# Side-chain chemistry at a nanobody interface with a DUF302 protein

A surface that mixes hydrocarbon side chains, charged groups and exposed backbone makes competing demands on a binder. Covering the nonpolar parts is favorable, but any polar group buried along the way gives up water and needs a new partner. The site studied here, on a DUF302 domain-containing protein from Hyphomicrobiales, poses this problem across helices, strands and loops. All structures are modeled, so every effect on binding is a prediction rather than a measurement.

Target sequence: MRFALFTRTLPANVRVYINPAHVVAVDTFANYTRIHTLAAAQDSIGPMHTIGVVEGIDQVISALQHAATG

Starting nanobody (VHH): QVQLVESGGGLVQAEGSLRLSCLVSGDSFSIFLLGWYRQAPGKQREFVARINGFGVIVYADSVRGRFTISKDNSKKTLYLQMGSLQPEDTAVYYCRLLSFGSYWGQGTQVTVSS

Structure prediction before any mutation:
């Protein structure tokens, strides 16, 4: 299992590694892509985290799929 | 509106097998994370297994190698194949869908006798 690397919209130009195993959903919002992940605890029933990234949704999905299979 | 209905629970002898099903109703196009949880009497609800939209599967350590999670997107059904069952697996098993909201089924009882 590999992590996928993206660039956050806020704070700008900050890189983030995303574990594909924690991804719940990916969608578009305004001018950026959102990656929705599980909360910090592995078994958490709490709210999701949302991370905005500058990469386009097709690029994000491809990178996550590659990391999940690689 | 999303509804989850578990089935397949019951009484089984130790070392036996059981297959749980969870039918997901509603038009949830972006179903990315589905999972099974369980709650034994007097204990907190605990994670069992999950599968996301990229096909990444995670198991709790206590069930790895014995349980298999899968889904059938055409039937909108999540499965849990449970093998090598032990009395410690006795619990109410819950199906969960996590999208932009968290949705739970009502649970199905699994009882493993010695």
């Amino acid at each position: 299992m590999r992590f996928a690397l993206f660039t956050r919209t806020l704070p700008a130009n900050v890189r983030v590694y995303i574990n594909p195993a924690h991804v719940v959903a990916v969608d578009t919002f305004a001018n950026y892509t959102r990656i929705h992940t599980l909360a910090a605890a592995q078994d958490s029933i709490g709210p999701m985290h949302t991370i905005g990234v500058v990469e386009g949704i097709d690029q994000v999905i491809s990178a996550l799929q590659h990391a999940a299979t690689g | 509106q999303v509804q989850l209905v578990e089935s397949g629970g019951g009484l089984v002898q130790a070392e036996g097998s059981l297959r749980l099903s969870c039918l997901v109703s509603g038009d949830s196009f972006s179903i990315f994370l589905l999972g099974w949880y369980r709650q034994a009497p007097g204990k907190q609800r605990e994670f069992v297994a999950r599968i996301n939209g990229f096909g990444v599967i995670v198991y709790a350590d206590s069930v790895r190698g014995r349980f298999t999670i899968s889904k059938d997107n055409s039937k909108k059904t999540l499965y849990l194949q449970m093998g090598s069952l032990q009395p410690e697996d006795t619990a109410v098993y819950y199906c969960r869908l996590l999208s932009f909201g968290s949705y739970w089924g009502q649970g199905t009882q699994v009882t493993v006798s010695s």

Numbering runs sequentially along each chain and follows no antibody scheme. Mutations always belong to the binder, and target residues are identified as such. Each candidate is made from the incumbent, the best design so far, and compared with it.

## The central strand and its edges

The first candidate, L33T+L98Q, scores below the starting design. The two leucines, in CDR1 and CDR3, both rest against V24 on a target strand, with L33 also reaching target L38 and L98 reaching target M48. The candidate has no reliable modeled arrangement. Making both positions polar may remove too much nonpolar cover, though their separate effects are unknown.

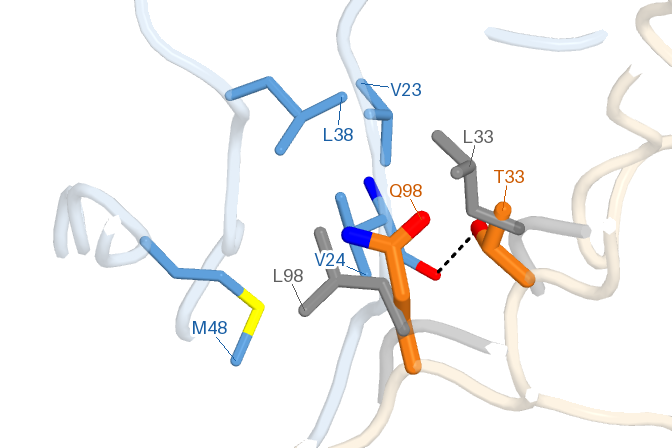
L33T+L98Q near target V24, L38 and M48, with old side chains in gray, new ones in orange and target residues in blue. Throughout, dashed lines are the polar contacts of just the one model drawn; only those that persist from model to model count as bonds in the text.

F100R leaves predicted affinity about unchanged. The CDR3 phenylalanine lies against target D27 and H36. Arginine forms a salt bridge with D27 but also comes close to the positive charge of target R34, and binder F32 loses contact with target A25. The attraction and these costs plausibly cancel, and the mutation is not kept.

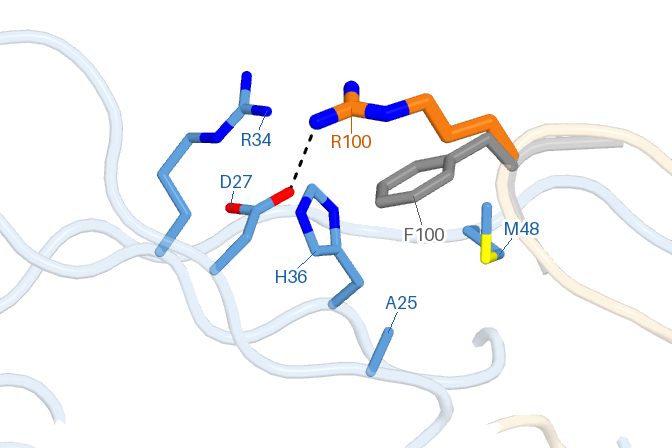
F100R beside target D27, R34 and H36.

With V56A+L98T, predicted affinity is lower. V56 in CDR2 touches a largely nonpolar patch of target M1, P20, A21 and A68, while L98 covers target V24 and M48. The model cannot place the candidate with confidence. Both replacements are smaller, so lost nonpolar contact at either site is a reasonable explanation.

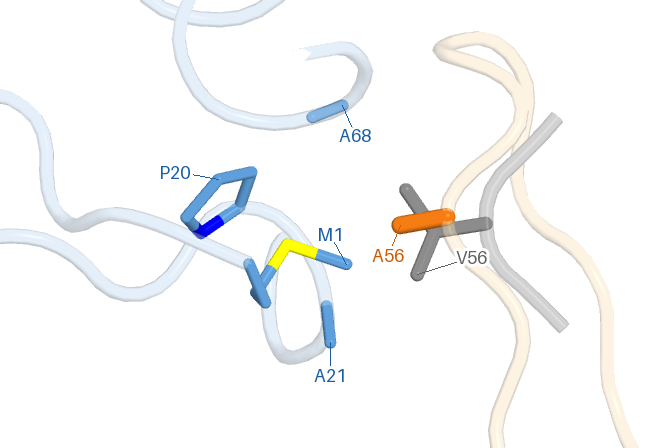
V56A near target M1, P20, A21 and A68.

## CDR2 between the target's loop and helices

R50L scores far below the incumbent. In the starting design this CDR2 arginine leans on target L38, which might seem an equally good neighbor for leucine, yet no dependable complex emerges. That contact alone does not explain so large a loss. Arginine's reach and polar tip may matter beside the target loop that follows L38.

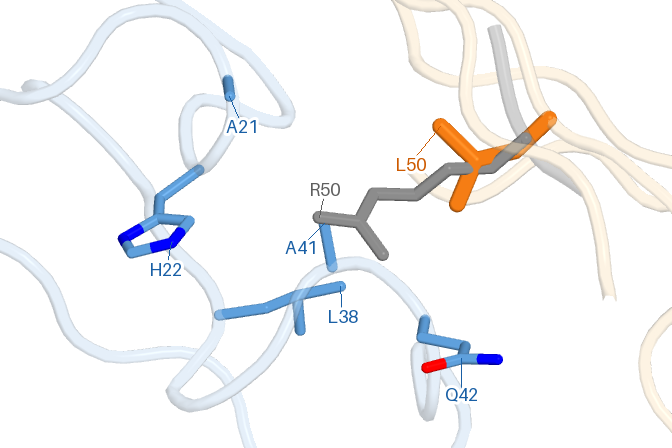
R50L near target L38, A41 and Q42.

Predicted affinity is also far lower for F54Y. The ring of F54 sits among target V23, I61, L64 and Q65, mostly on a helix, and the tyrosine variant has no well-defined binding position. Since the mutation adds only a hydroxyl, the likely inference is that this mostly nonpolar pocket lacks either room or a hydrogen-bond partner for it.

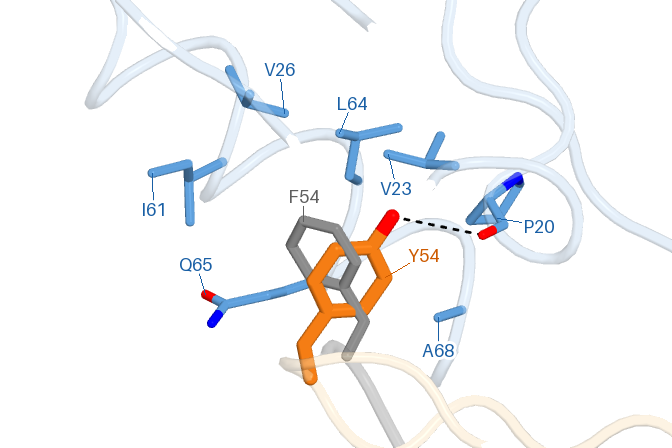
F54Y among target V23, I61, L64 and Q65.

F54N+L98P likewise scores far below the incumbent. Asparagine puts a small polar amide in place of the ring in that pocket. Proline replaces the leucine over target V24 and M48, restricting the CDR3 backbone and removing its NH. Either change could account for the poorly determined complex.

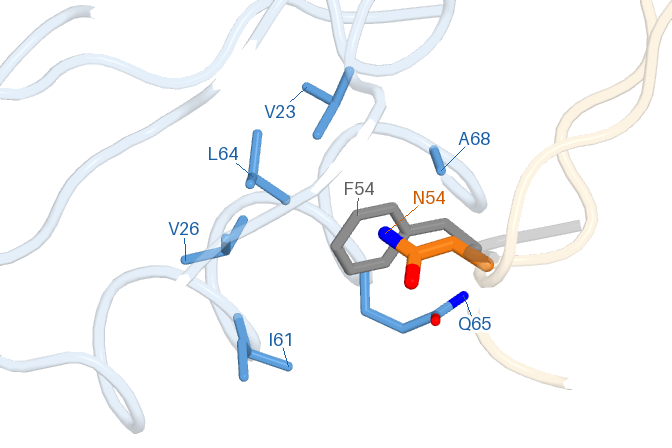
F54N, with the variant laid onto the earlier design's pose, near target V23, I61, L64 and Q65.

## CDR1 and CDR3 along the strand

For F32M+F100L, predicted affinity is far lower. F32 originally touches target A25, and F100 touches target D27 and H36. Both replacements remain hydrophobic, but the candidate cannot be placed reliably. The old contacts offer no clear reason for a drop of this size.

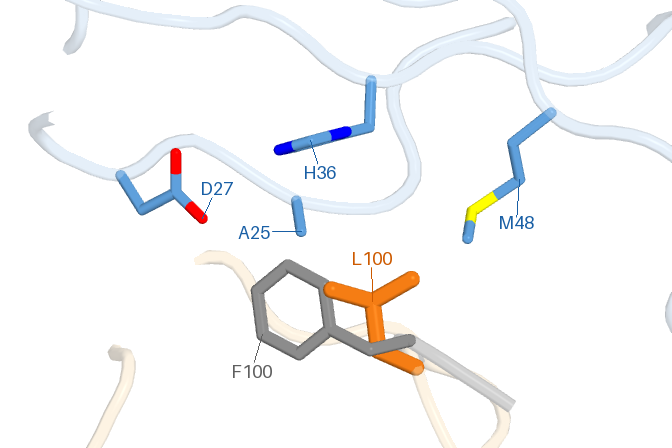
F100L near target A25, D27 and H36.

F32G+L33A+L98F scores about level with the incumbent. G32 gives up the contact with target A25 and only grazes V24. A33 loses target L38 but stays against V24 and forms a backbone-to-backbone hydrogen bond with it, while the larger F98 spans target V24, L38 and M48.

Elsewhere, framework Y37 and R45 meet target I45, framework F47 meets target Q42, and F100 leaves target H36. The ring at 98 may compensate for the smaller CDR1 side chains. The starting design remains the incumbent.

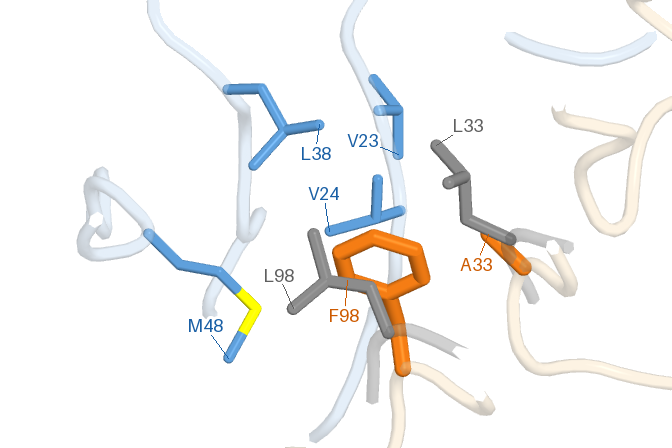
L98F and L33A around target V24, L38 and M48.

## Backbone contacts and the neighboring nonpolar patch

R50A+N52L+R96Y has far lower predicted affinity. In the incumbent, N52 in CDR2 hydrogen-bonds to the backbone of target P20 and V23. R96 in CDR3 bonds to the backbone of target S44 and lies against I45, and R50 touches target L38. No trustworthy arrangement is found for the candidate. Leucine cannot reproduce the bonds of N52, but R50 has already proved sensitive alone, so the loss cannot be assigned to one position.

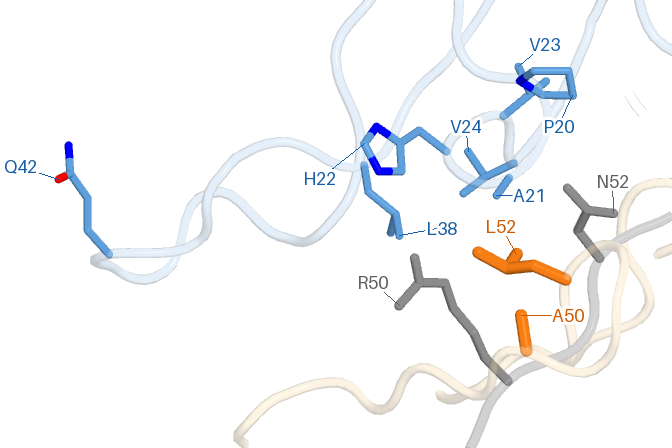
N52L and R50A near target P20, V23 and L38.

L33T+V56F scores above the starting design and becomes the incumbent. T33 loses target L38 but keeps V24 and adds a hydrogen bond to its backbone. F56 meets the same target residues as valine did, M1, P20, A21 and A68, presumably covering them more fully. Y37 gains contact with target I45 and R50 bonds to the backbone of target Q42, while F54 loses target I61.

The gain belongs to the pair. L33T also appeared in a lower-scoring candidate, so its value may depend on the mutations that accompany it.

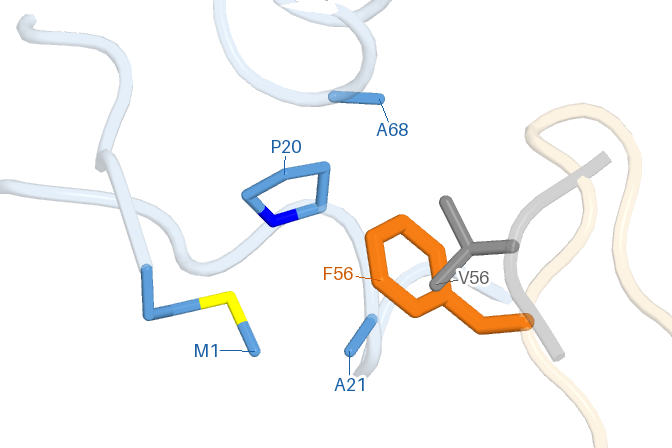
V56F against target M1, P20, A21 and A68.

## The charged rim and the helical face

F100N raises predicted affinity and is carried forward. In the incumbent, F100 lies against target D27, whereas asparagine rests against target H36. No new hydrogen bond accounts for the gain. A small neutral amide may suit this charged rim because it neither shields D27 with a hydrophobic ring nor, like arginine, brings a positive charge near target R34.

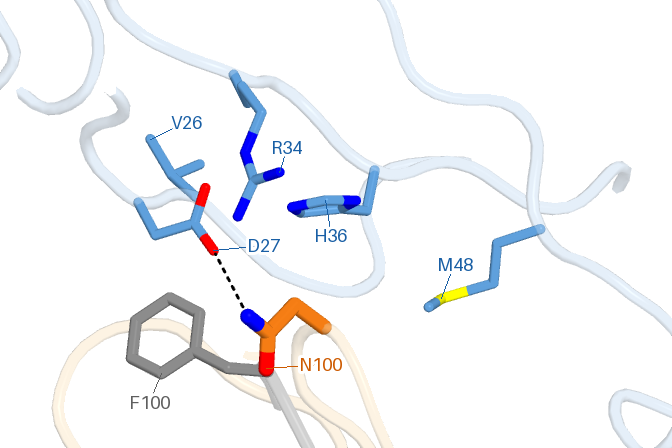
F100N beside target D27, R34 and H36.

F32I+F54L+L98T scores below the incumbent. I32, like the phenylalanine before it, only brushes target V24 and A25. L54 keeps target V23, L64 and Q65 and adds P20, while T98 keeps target V24 and adds M48. These contacts do not explain the decline. Leucine may fill the helical pocket less well than a ring, but the other mutations could also be responsible.

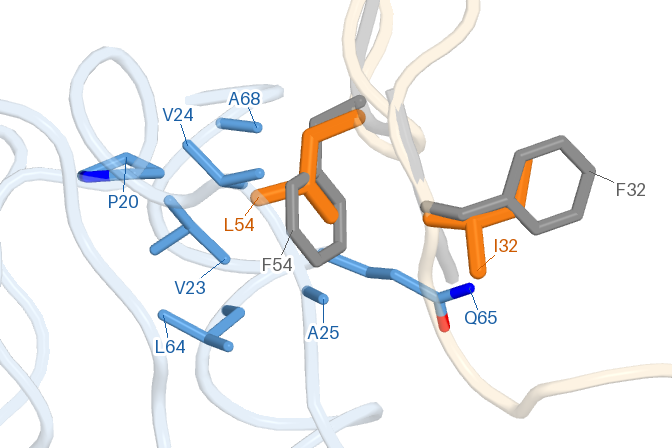
F54L and F32I near target V23, V24, A25, L64 and Q65.

Predicted affinity is higher with S28T+S30L+L98Q, and all three mutations pass into the new incumbent. Position 28 in CDR1 has no lasting target contact before or after. Nearby, L30 reaches I57 and I61 on the target helix, where serine made no steady contact. Q98 keeps the contact with target V24 and adds a hydrogen bond to the backbone of target S44.

The new contacts at 30 and 98 are both plausible contributors. L33T and L98Q, which together lowered predicted affinity in the starting design, now coexist, so that earlier result did not rule them out in other surroundings.

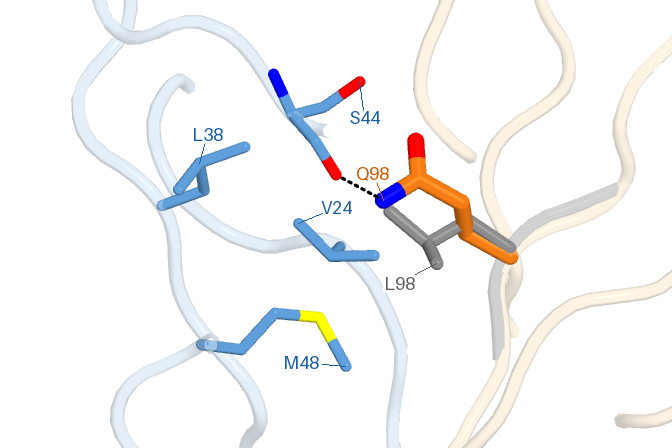
L98Q near target V24, S44 and M48.

L30F+N52Q+R96S scores far below the incumbent, and its position on the target is uncertain. Phenylalanine enlarges the side chain facing target I57 and I61. Glutamine retains the amide that N52 uses to bond to target P20 and V23, but holds it one carbon farther out. Serine is probably too short to replace the bond from R96 to target S44. Any of these could contribute.

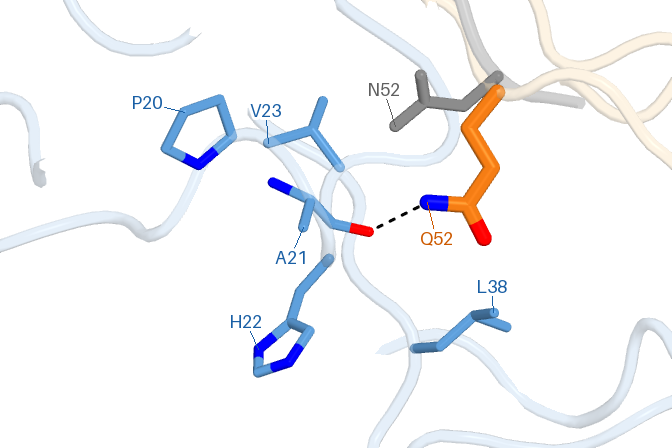
N52Q near target P20, A21 and V23.

L30W+F54I also gives far lower predicted affinity. L30 contacts target I57 and I61, and F54 contacts target V23, L64 and Q65, so both mutations fall along the same helical face. The candidate yields no convincing complex. Both replacements are hydrophobic, which points to shape: a bulky indole or a β-branched isoleucine may fit poorly here.

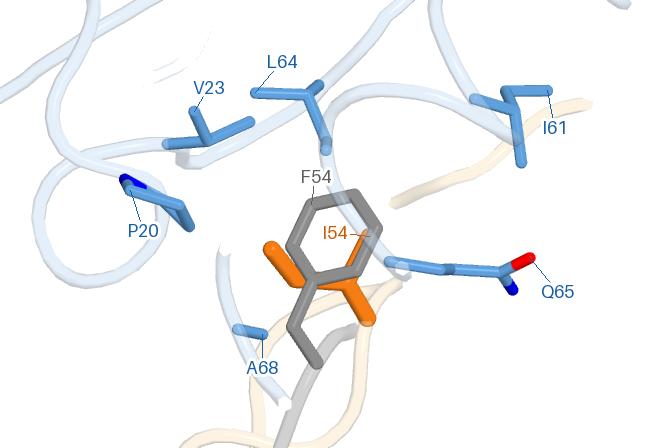
F54I among target V23, I61, L64 and Q65.

## The target loop and the adjoining strand

V58L makes no appreciable difference to predicted affinity and is not retained. The CDR2 valine touches target A40, and leucine touches the adjacent A41 instead. The mutation appears to exchange one small nonpolar contact for another.

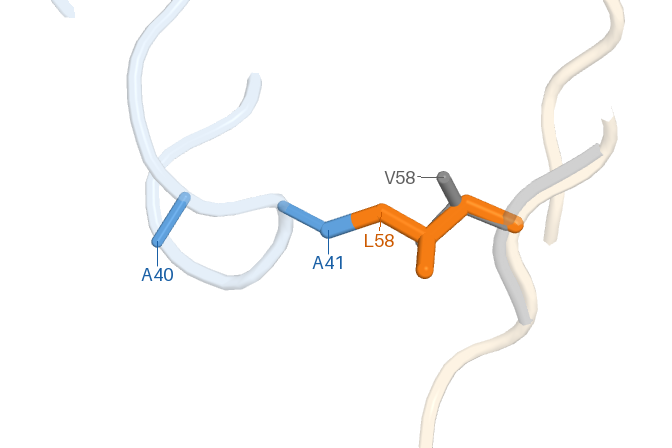
V58L beside target A40 and A41.

N52W+Q98H+N100H scores far below the incumbent. W52 spreads over target H22, V24, L38 and A41, but the backbone bonds to target P20 and V23 disappear. H98 loses the bond to target S44 and only skims V24, while H100 leaves target H36 for a glancing contact with M48.

Although F54 gains target V26, binder I31 loses target A25 and R50 loses its bond to the backbone of target A39. The added nonpolar contact apparently cannot make up for the lost hydrogen bonds and contacts.

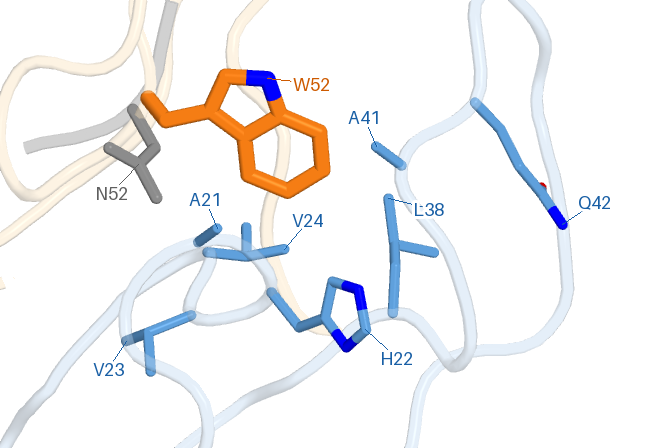
N52W near target H22, V23, V24, L38 and A41.

With L30W+T33W+R96F, predicted affinity is far lower. W30 leaves target I57 and I61 and makes only faint contact with V26. W33 keeps the backbone-to-backbone bond that T33 has with target V24 and reaches L38, but loses threonine's side-chain bond. F96 gives up the bond to target S44 and finds no stable partner.

In addition, I31 loses its backbone pairing with target V26, R50 its bond to target A39, and N100 its contact with target H36. The large rings seem to disturb the fit well beyond their own positions.

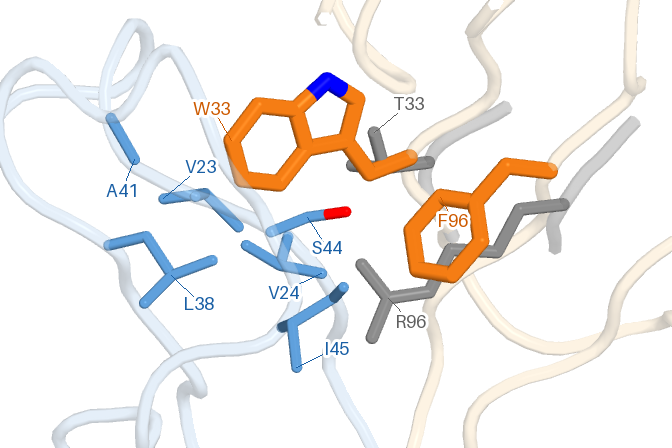
T33W and R96F near target V24, L38, S44 and I45.

## What the target favors

The best design carries S28T+S30L+L33T+V56F+L98Q+F100N. It scores far above the starting nanobody, and its interface is modeled with confidence.

Final sequence: QVQLVESGGGLVQAEGSLRLSCLVSGDTFLIFTLGWYRQAPGKQREFVARINGFGFIVYADSVRGRFTISKDNSKKTLYLQMGSLQPEDTAVYYCRLQSNGSYWGQGTQVTVSS

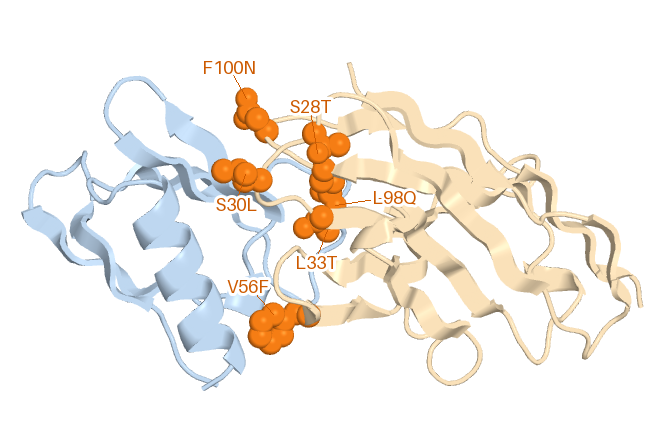
The whole final complex, with the target in pale blue, the binder in pale orange and side chains that differ from the start as orange spheres.

The predictions favor well-fitted nonpolar side chains on the target's helices. Binder L30 covers target I57 and I61, F54 sits among target V23, L64 and Q65, and F56 covers target M1, P20, A21 and A68.

Along the strand and loops, they favor hydrogen bonds to the target's backbone. Binder I31 and T33 pair through their own backbones with target V26 and V24, and the T33 hydroxyl adds a bond to V24. N52 bonds to target P20 and V23, and long polar side chains reach the loop: R50 to target A39, A40 and Q42, and R96 and Q98 to target S44. Framework Y37 supports them against target S44 and I45. At the charged rim, small, neutral asparagine is the preferred residue among those tried at 100.

The clearest changes to avoid are a hydroxyl on the ring at 54 and leucine in place of R50, each of which sharply lowers predicted affinity by itself. Replacing N52 or R96, or putting an aromatic residue at 30, also accompanies large predicted losses, although only ever alongside other mutations. Arginine at 100 and leucine at 58 offer no predicted gain.